Scientist: The target is a betaproteobacterial protein with a surface-adhesin protein E-like domain: MKKLCALALLLTVHGAQADWVALAEQNGATFYIDLQTVTGSGELRQVWEMMDMPQPDAEGVRSVRFQMEYDCKGKRSRGLEMLAFADSMSAGKELARLGEDPEGWEDIESGSLYDKRLRAACGK

The starting minibinder, 91 residues long, is: LLFFFNSPEAQQLFLLLYQLIFGGGPDDFLENASPEYREQAQQAEEEFEEEAERIVEKYGETDRKRMVKELQKAGREFRRTMRELRKKFRQ

The predicted pose of the binder on its target:
């Protein structure tokens, strides 16, 4: 009994756990990046990020996990996927999902939140 | 796989989060911006929300793929408008 409960807790903390690093706060929300999810080659990087809010919004969204693609040389970004969750830190029920906008490249302004996120993903 | 909330209001709110996550400028620009910038930014946001509402009403029950494409297009136009406003008022 006690050994099985302890083992189950250890399994839930095992190395598949995301490693969210806080990058910034904006309007009460905290932005995180999981550098273990960085992938890509050449000047393109893909990475999972998250926005966590101190309270659920009017529709019950407490956090959003999203995959970004960065053009590290061109200093551009676009969203590949966005998922909204009922609980903090991408926990709870998935409430909504939106896929890639293939025309959604945005130039990144120096000094912006997006520049900070690009630098983290690109290793600069 | 495209999946949205069941209501137009939830979909509009989700799209505003999308614009915050993927499309904004420097964190402090709105807090320190002139009254003129704030008014024009608010108007652009309102126009985007109205357009998003029209798109959801038109396609939300009948053509979810078209709704998403039109919402994404509206979002790109909004982000372009906001980028131009920041450039105009940065000087």
């Amino acid at each position: 009994m006690k050994k099985l409960c302890a083992l189950a807790l250890l399994l839930t903390v095992h190395g598949a756990q995301a490693d969210w690093v806080a990058l910034a706060e904006q309007n009460g929300a905290t932005f995180y990046i999981d550098l273990q999810t960085v992938t890509g080659s050449g000047e393109l990087r893909q990475v999972w990020e998250m926005m966590d809010m101190p309270q659920p919004d009017a529709e019950g969204v407490r956090s959003v996990r999203f995959q970004m693609e960065y053009d590290c040389k061109g200093k551009r970004s676009r969203g590949l996927e966005m998922l909204a969750f009922a609980d903090s830190m991408s926990a709870g029920k998935e409430l909504a999902r939106l896929g890639e906008d293939p025309e959604g490249w945005e130039d990144i302004e120096s000094g912006s939140l997006y520049d900070k996120r690009l630098r983290a993903a690109c290793g600069k | 796989l495209l999946f949205f909330f069941n209501s137009p209001e939830a979909q509009q709110l989700f799209l505003l989060l999308y614009q915050l996550i993927f499309g904004g400028g420097p964190d402090d620009f709105l807090e320190n911006a002139s009254p003129e910038y704030r008014e024009q930014a608010q108007q652009a946001e309102e126009e985007f929300e109205e357009e998003a509402e029209r798109i959801v009403e038109k396609y939300g029950e009948t053509d979810r793929k078209r709704m998403v494409k039109e919402l994404q297009k509206a979002g790109r136009e909004f982000r372009r408008t906001m980028r131009e406003l920041r450039k105009k008022f940065r000087q």

What is the site like?

Colleague: Binder residues Phe14, Leu17, Ile21 and Phe22 cover a hydrophobic strand surface that includes target Met51, Phe66 and Met82. Arginines on binder helix 5 face target Asp101, Glu103, Glu106 and Glu109. Every structure and binding outcome here is computed, not measured.

Scientist: How would you describe the impact of Q11F on binding?

Colleague: Negligible, the prediction says. In helix 1, Gln11 has no lasting contact, while Phe11 rests on target Leu98 to no apparent benefit. The starting sequence remains the working design.

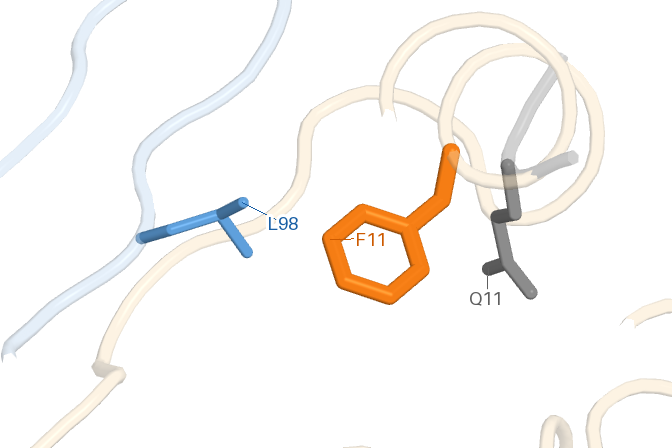
Q11F beside target Leu98, with the old side chain gray, the new one orange and target residues blue. In every panel, a dashed line is a polar contact in that particular model; the description keeps to bonds found in a majority of the models.

Scientist: Any binding penalty from L17K, R83E and R90L?

Colleague: Yes, a large predicted penalty, with no reliable pose. Lysine puts charge where Leu17 meets target Met53 and Val61, and the lost arginines pair with target Glu106 and Glu109. Any of these could matter.

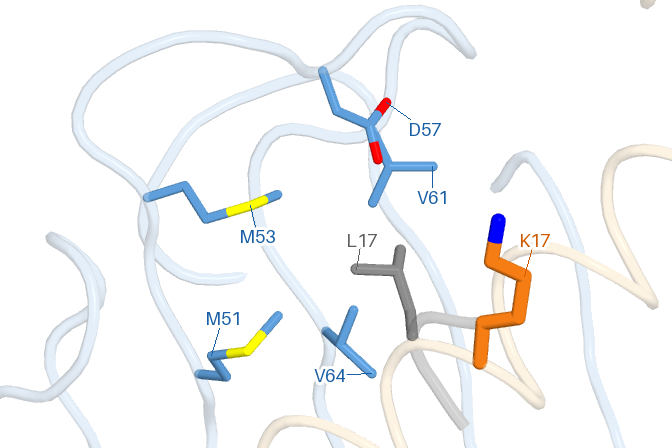
L17K with target Met51, Met53, Asp57, Val61 and Val64.

Scientist: Verdict on E9Y, L13Y and F22Q?

Colleague: Strongly detrimental in the model, and the placement is uncertain. Glu9 grazes target Glu59 and Leu13 leans on it. Phe22 covers target Phe66, Met68, Gly79 and Met82, which glutamine may fill poorly.

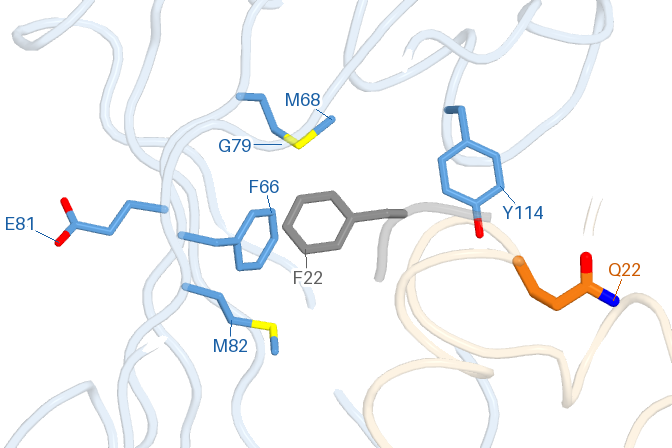
F22Q overlaid on the earlier pose, with target Phe66, Met68, Gly79 and Met82.

Scientist: How do F5M, E9Q and R83V affect binding?

Colleague: Negatively, by prediction, with no dependable pose. Binder Phe5 and Glu9 have little contact to lose, so I suspect the removal of Arg83's salt bridge to target Glu106.

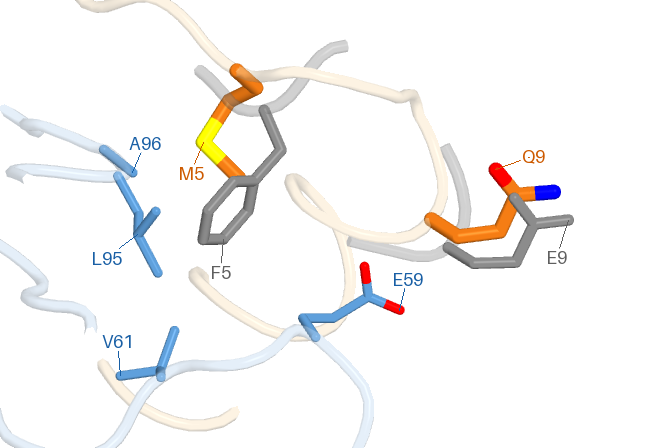
F5M and E9Q with target Glu59, Val61, Leu95 and Ala96.

Scientist: Any cost to F5Q, F14G and V68L?

Colleague: Yes, a predicted cost, and the docking is unclear. Binder Phe5 and Val68 are peripheral, but Phe14 lies across target Met82, Ala84, Ala96 and Leu98. Glycine removes that ring and could loosen helix 1.

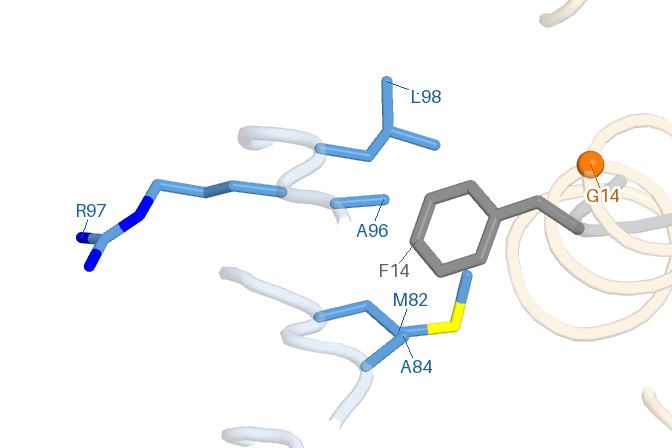
F14G overlaid on the earlier pose, with target Met82, Ala84, Ala96 and Leu98.

Scientist: Verdict on P26L, R76N and R79Y?

Colleague: Very detrimental, as modelled, with no trustworthy pose. Binder Pro26 has no firm contact. Arg76 pairs with target Asp101 and Glu103, and Arg79 with Glu106, salt bridges that neutral replacements cannot make.

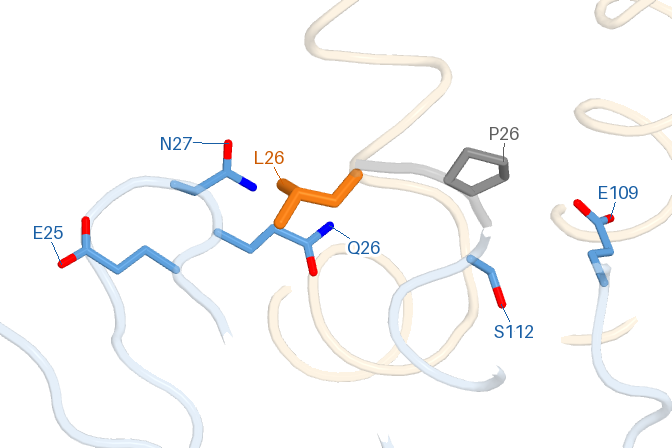
P26L overlaid on the earlier pose, with target Glu25, Gln26 and Asn27.

Scientist: How would you describe the impact of Q12F?

Colleague: Positive, the prediction says. Neither side chain holds a contact from this helix 1 position, and binder Leu13 loses target Ala58, so the contacts don't explain the gain. This becomes the working design.

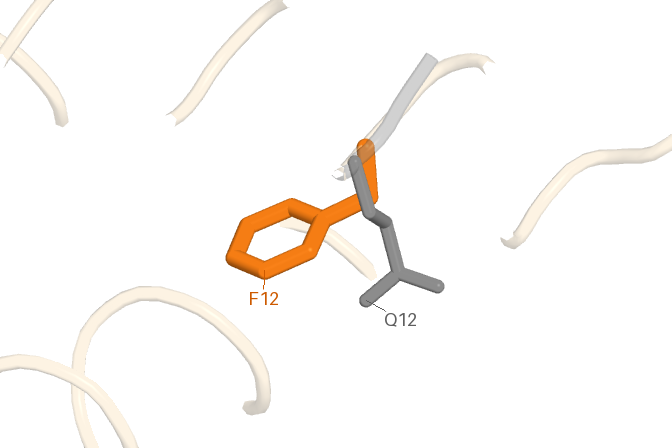
Q12F, with no target residue near enough to draw.

Scientist: Any penalty from Q11F, G23H and K65D?

Colleague: Yes, a heavy predicted one. Binder positions 11 and 65 stay clear of the target. Gly23, in a loop, only brushes target Tyr114, whereas histidine hydrogen-bonds to Asp101 and Glu106. The binder shifts, and its Leu17 loses target Met51.

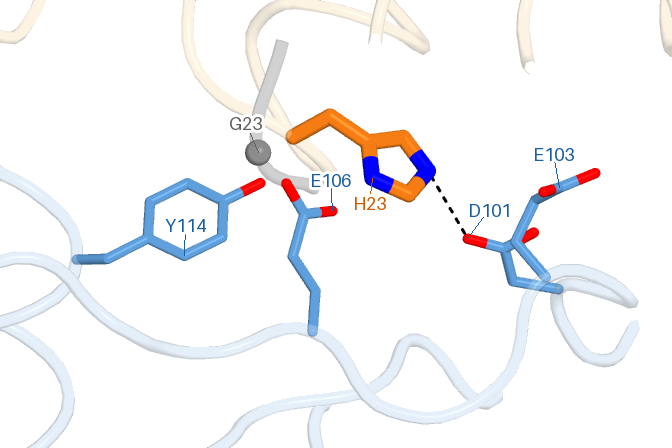
G23H with target Asp101, Glu103, Glu106 and Tyr114.

Scientist: Verdict on G23H alone?

Colleague: Strongly detrimental in the model, so it suffices for a large drop. His23 makes those same hydrogen bonds, but binder Leu17 again leaves target Met51, and binder Gly25 loses its backbone bond to target Tyr114. The loop may need glycine's small size or flexibility.

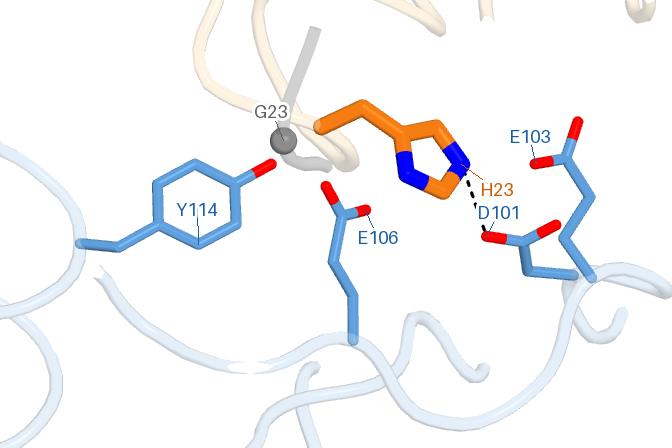
G23H alone, with target Asp101, Glu103, Glu106 and Tyr114.

Scientist: What is the impact of L2M?

Colleague: Negative, by prediction. Near the binder's N-terminus, Leu2 shares a backbone hydrogen bond with target Arg97, while Met2 lies against Leu98 instead. The same Met51 and Tyr114 contacts vanish, suggesting a poor exchange.

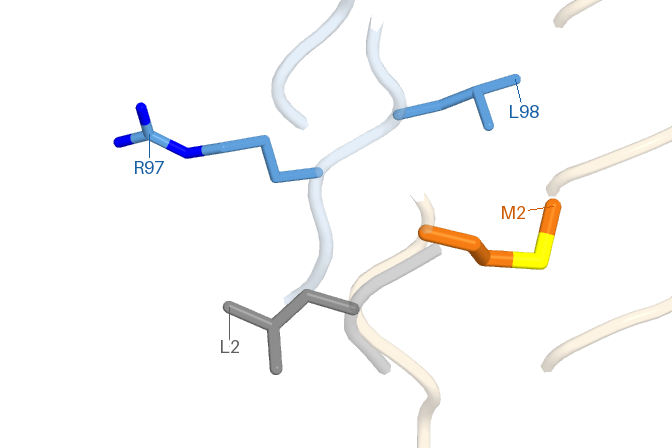
L2M with target Arg97 and Leu98.

Scientist: Any penalty from Y18W, K87A and R90K?

Colleague: Yes, a large one is predicted. In helix 2, tryptophan keeps Tyr18's contacts with target Met82 and Leu98 and adds Gly79 and Glu81, but the binder moves, perhaps to accommodate it. Binder positions 87 and 90 also lose their light touch on target Glu109.

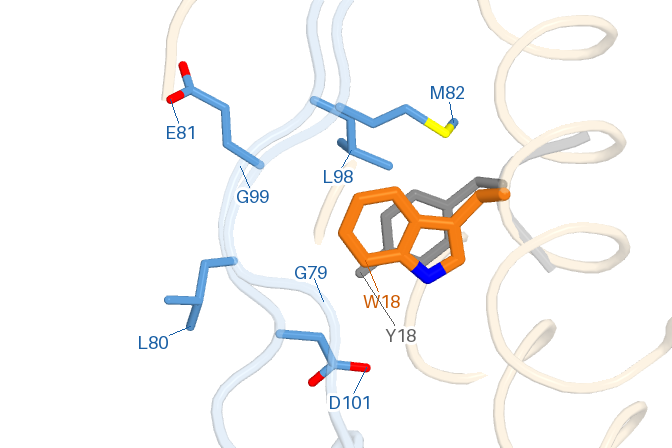
Y18W with target Gly79, Glu81, Met82 and Leu98.

Scientist: Verdict on L13Y, F22Q and P26F?

Colleague: Highly detrimental, as computed. The pose changes: binder position 13 moves from target Glu59 to Leu98, and position 26 trades a backbone bond to target Gln26 for contact with Phe31. Gln22 keeps none of Phe22's packing, plausibly the main loss.

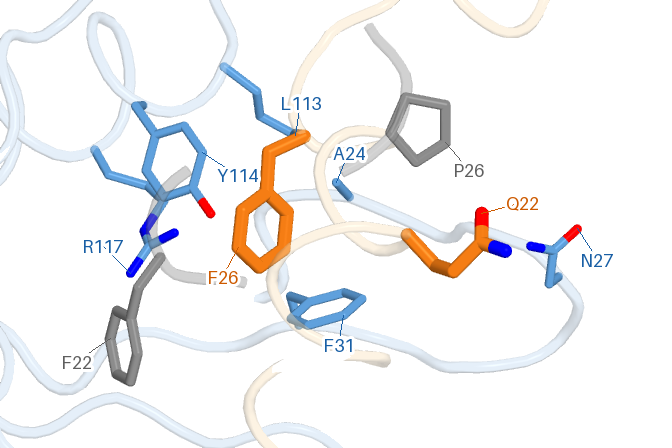
F22Q and P26F, with the old binder overlaid on the new pose, near target Asn27, Phe31 and Tyr114.

Scientist: How do F22Q, R76Y and R79Y affect binding?

Colleague: Very negatively, the model says, and no pose is convincing. The variant gives up both the Phe22 ring and salt bridges to the target's acidic loop, so the causes can't be separated.

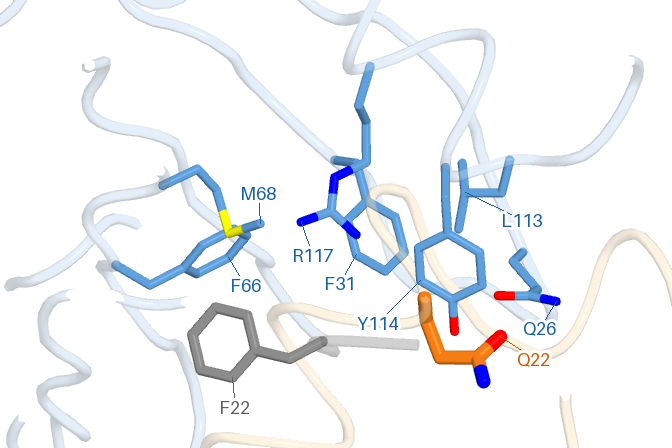
F22Q overlaid on the earlier pose, with target Phe31, Phe66, Met68 and Tyr114.

Scientist: Any cost to F5W, L17V and R76K?

Colleague: Yes, a steep predicted cost. In a shifted pose, Trp5 keeps target Glu59 but loses Leu95 and Ala96, and Val17 lacks leucine's contacts with target Met51 and Val64. Lys76, though still positive, swaps arginine's salt bridges for a bond to target Glu103's backbone.

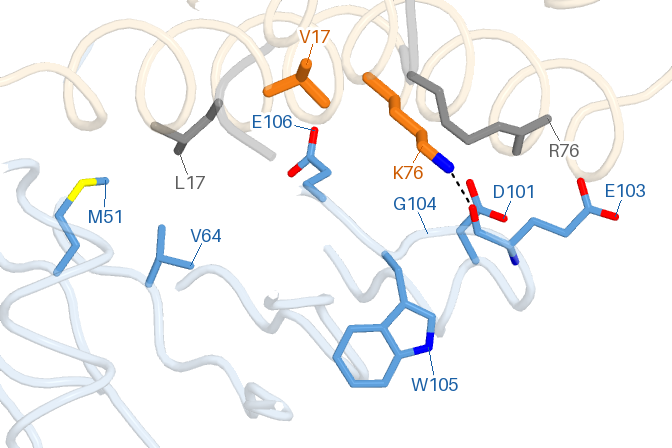
R76K and L17V with target Met51, Val64, Asp101, Glu103 and Gly104.

Scientist: Verdict on A10E, L17P and F22R?

Colleague: Beneficial, by prediction. The binder resettles: position 10 leaves target Glu59, and position 17 moves from target Met51 and Val64 to Met53, Asp57 and Val61. Arg22 retains packing on target Met68 and Met82, pairs with Asp101 and hydrogen-bonds to the backbone of Ser77 and Gly104.

Its long chain and charged tip may suit this border between hydrophobic and acidic surfaces in a way glutamine cannot, though no substitution is isolated. All three enter the working design.

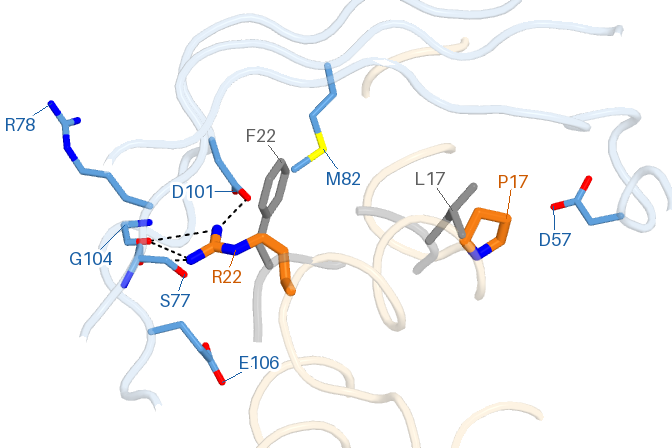
F22R and L17P with target Asp57, Ser77, Met82, Asp101 and Gly104.

Scientist: What is the impact of Q11F, L20Y and F29H?

Colleague: Positive, as modelled. Tyr20 keeps leucine's contacts with target Met51 and Tyr114, extends to Gln26 and hydrogen-bonds to Asn27. Phe11 exchanges glutamine's hydrogen bond to target Glu59 for packing on Glu59, Val61 and Ala96, while position 29 loses a faint contact with target Gly111.

Binder Phe12 also gains target Leu83, Ala96 and Arg97. Q11F is neutral in the starting design, so either the new pose suits it or the gain comes from its companions. All three join the working design.

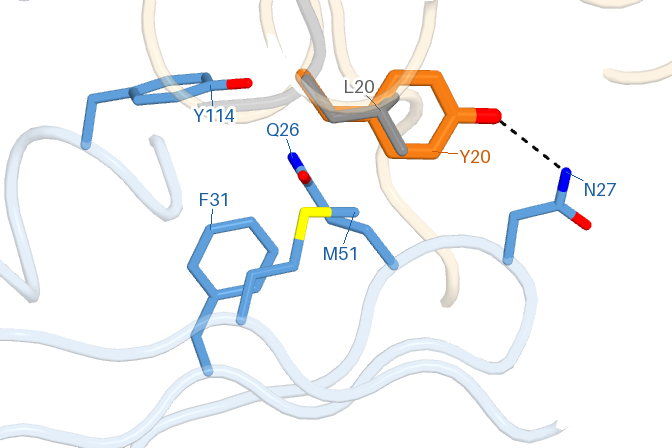
L20Y with target Gln26, Asn27, Met51 and Tyr114.

Scientist: Any penalty from P26N, R76A and R90K?

Colleague: Yes, a large predicted penalty, without a reliable pose. Binder Pro26 contacts target Gln26 and Asn27, while Arg76 and Arg90 pair with target Glu103 and Glu109. A floppier loop or lost charge pairing could be responsible.

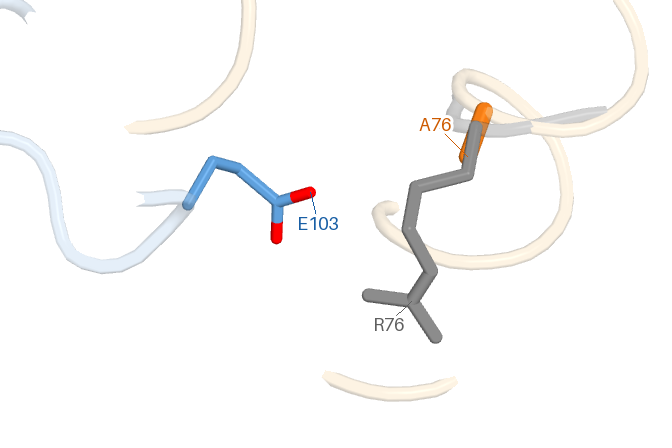
R76A overlaid on the earlier pose, with target Glu103.

Scientist: Which design is best overall?

Colleague: The one with A10E, Q11F, Q12F, L17P, L20Y, F22R and F29H. It has a confidently modelled interface and far better predicted binding than the start: LLFFFNSPEEFFLFLLPYQYIRGGGPDDHLENASPEYREQAQQAEEEFEEEAERIVEKYGETDRKRMVKELQKAGREFRRTMRELRKKFRQ

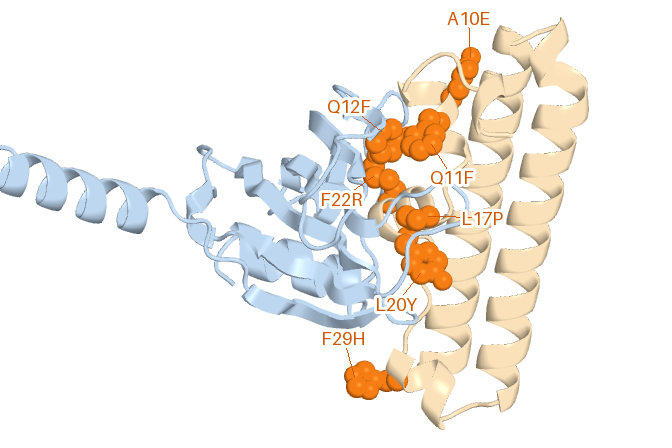
The final complex, with the target pale blue, the binder pale orange and changed side chains as orange spheres.

Scientist: So what does this target want?

Colleague: The predictions favor aromatic rings at binder positions 11 and 12, over the target surface around Ala96, and Pro17 and Ile21 against target Met51 and its neighbors. They favor Tyr18 and Arg22 spanning target Met82 and Asp101, and Tyr20 reaching target Asn27. A glycine-rich binder loop bonds to target Tyr114, and arginines at 76, 79, 83, 86 and 90 meet the target's glutamates.

Avoid histidine at binder position 23 and methionine at 2, each predicted to hurt on its own. Glutamine at 22 and replacements of the helix 5 arginines also look unfavorable, though that evidence comes only from combined substitutions.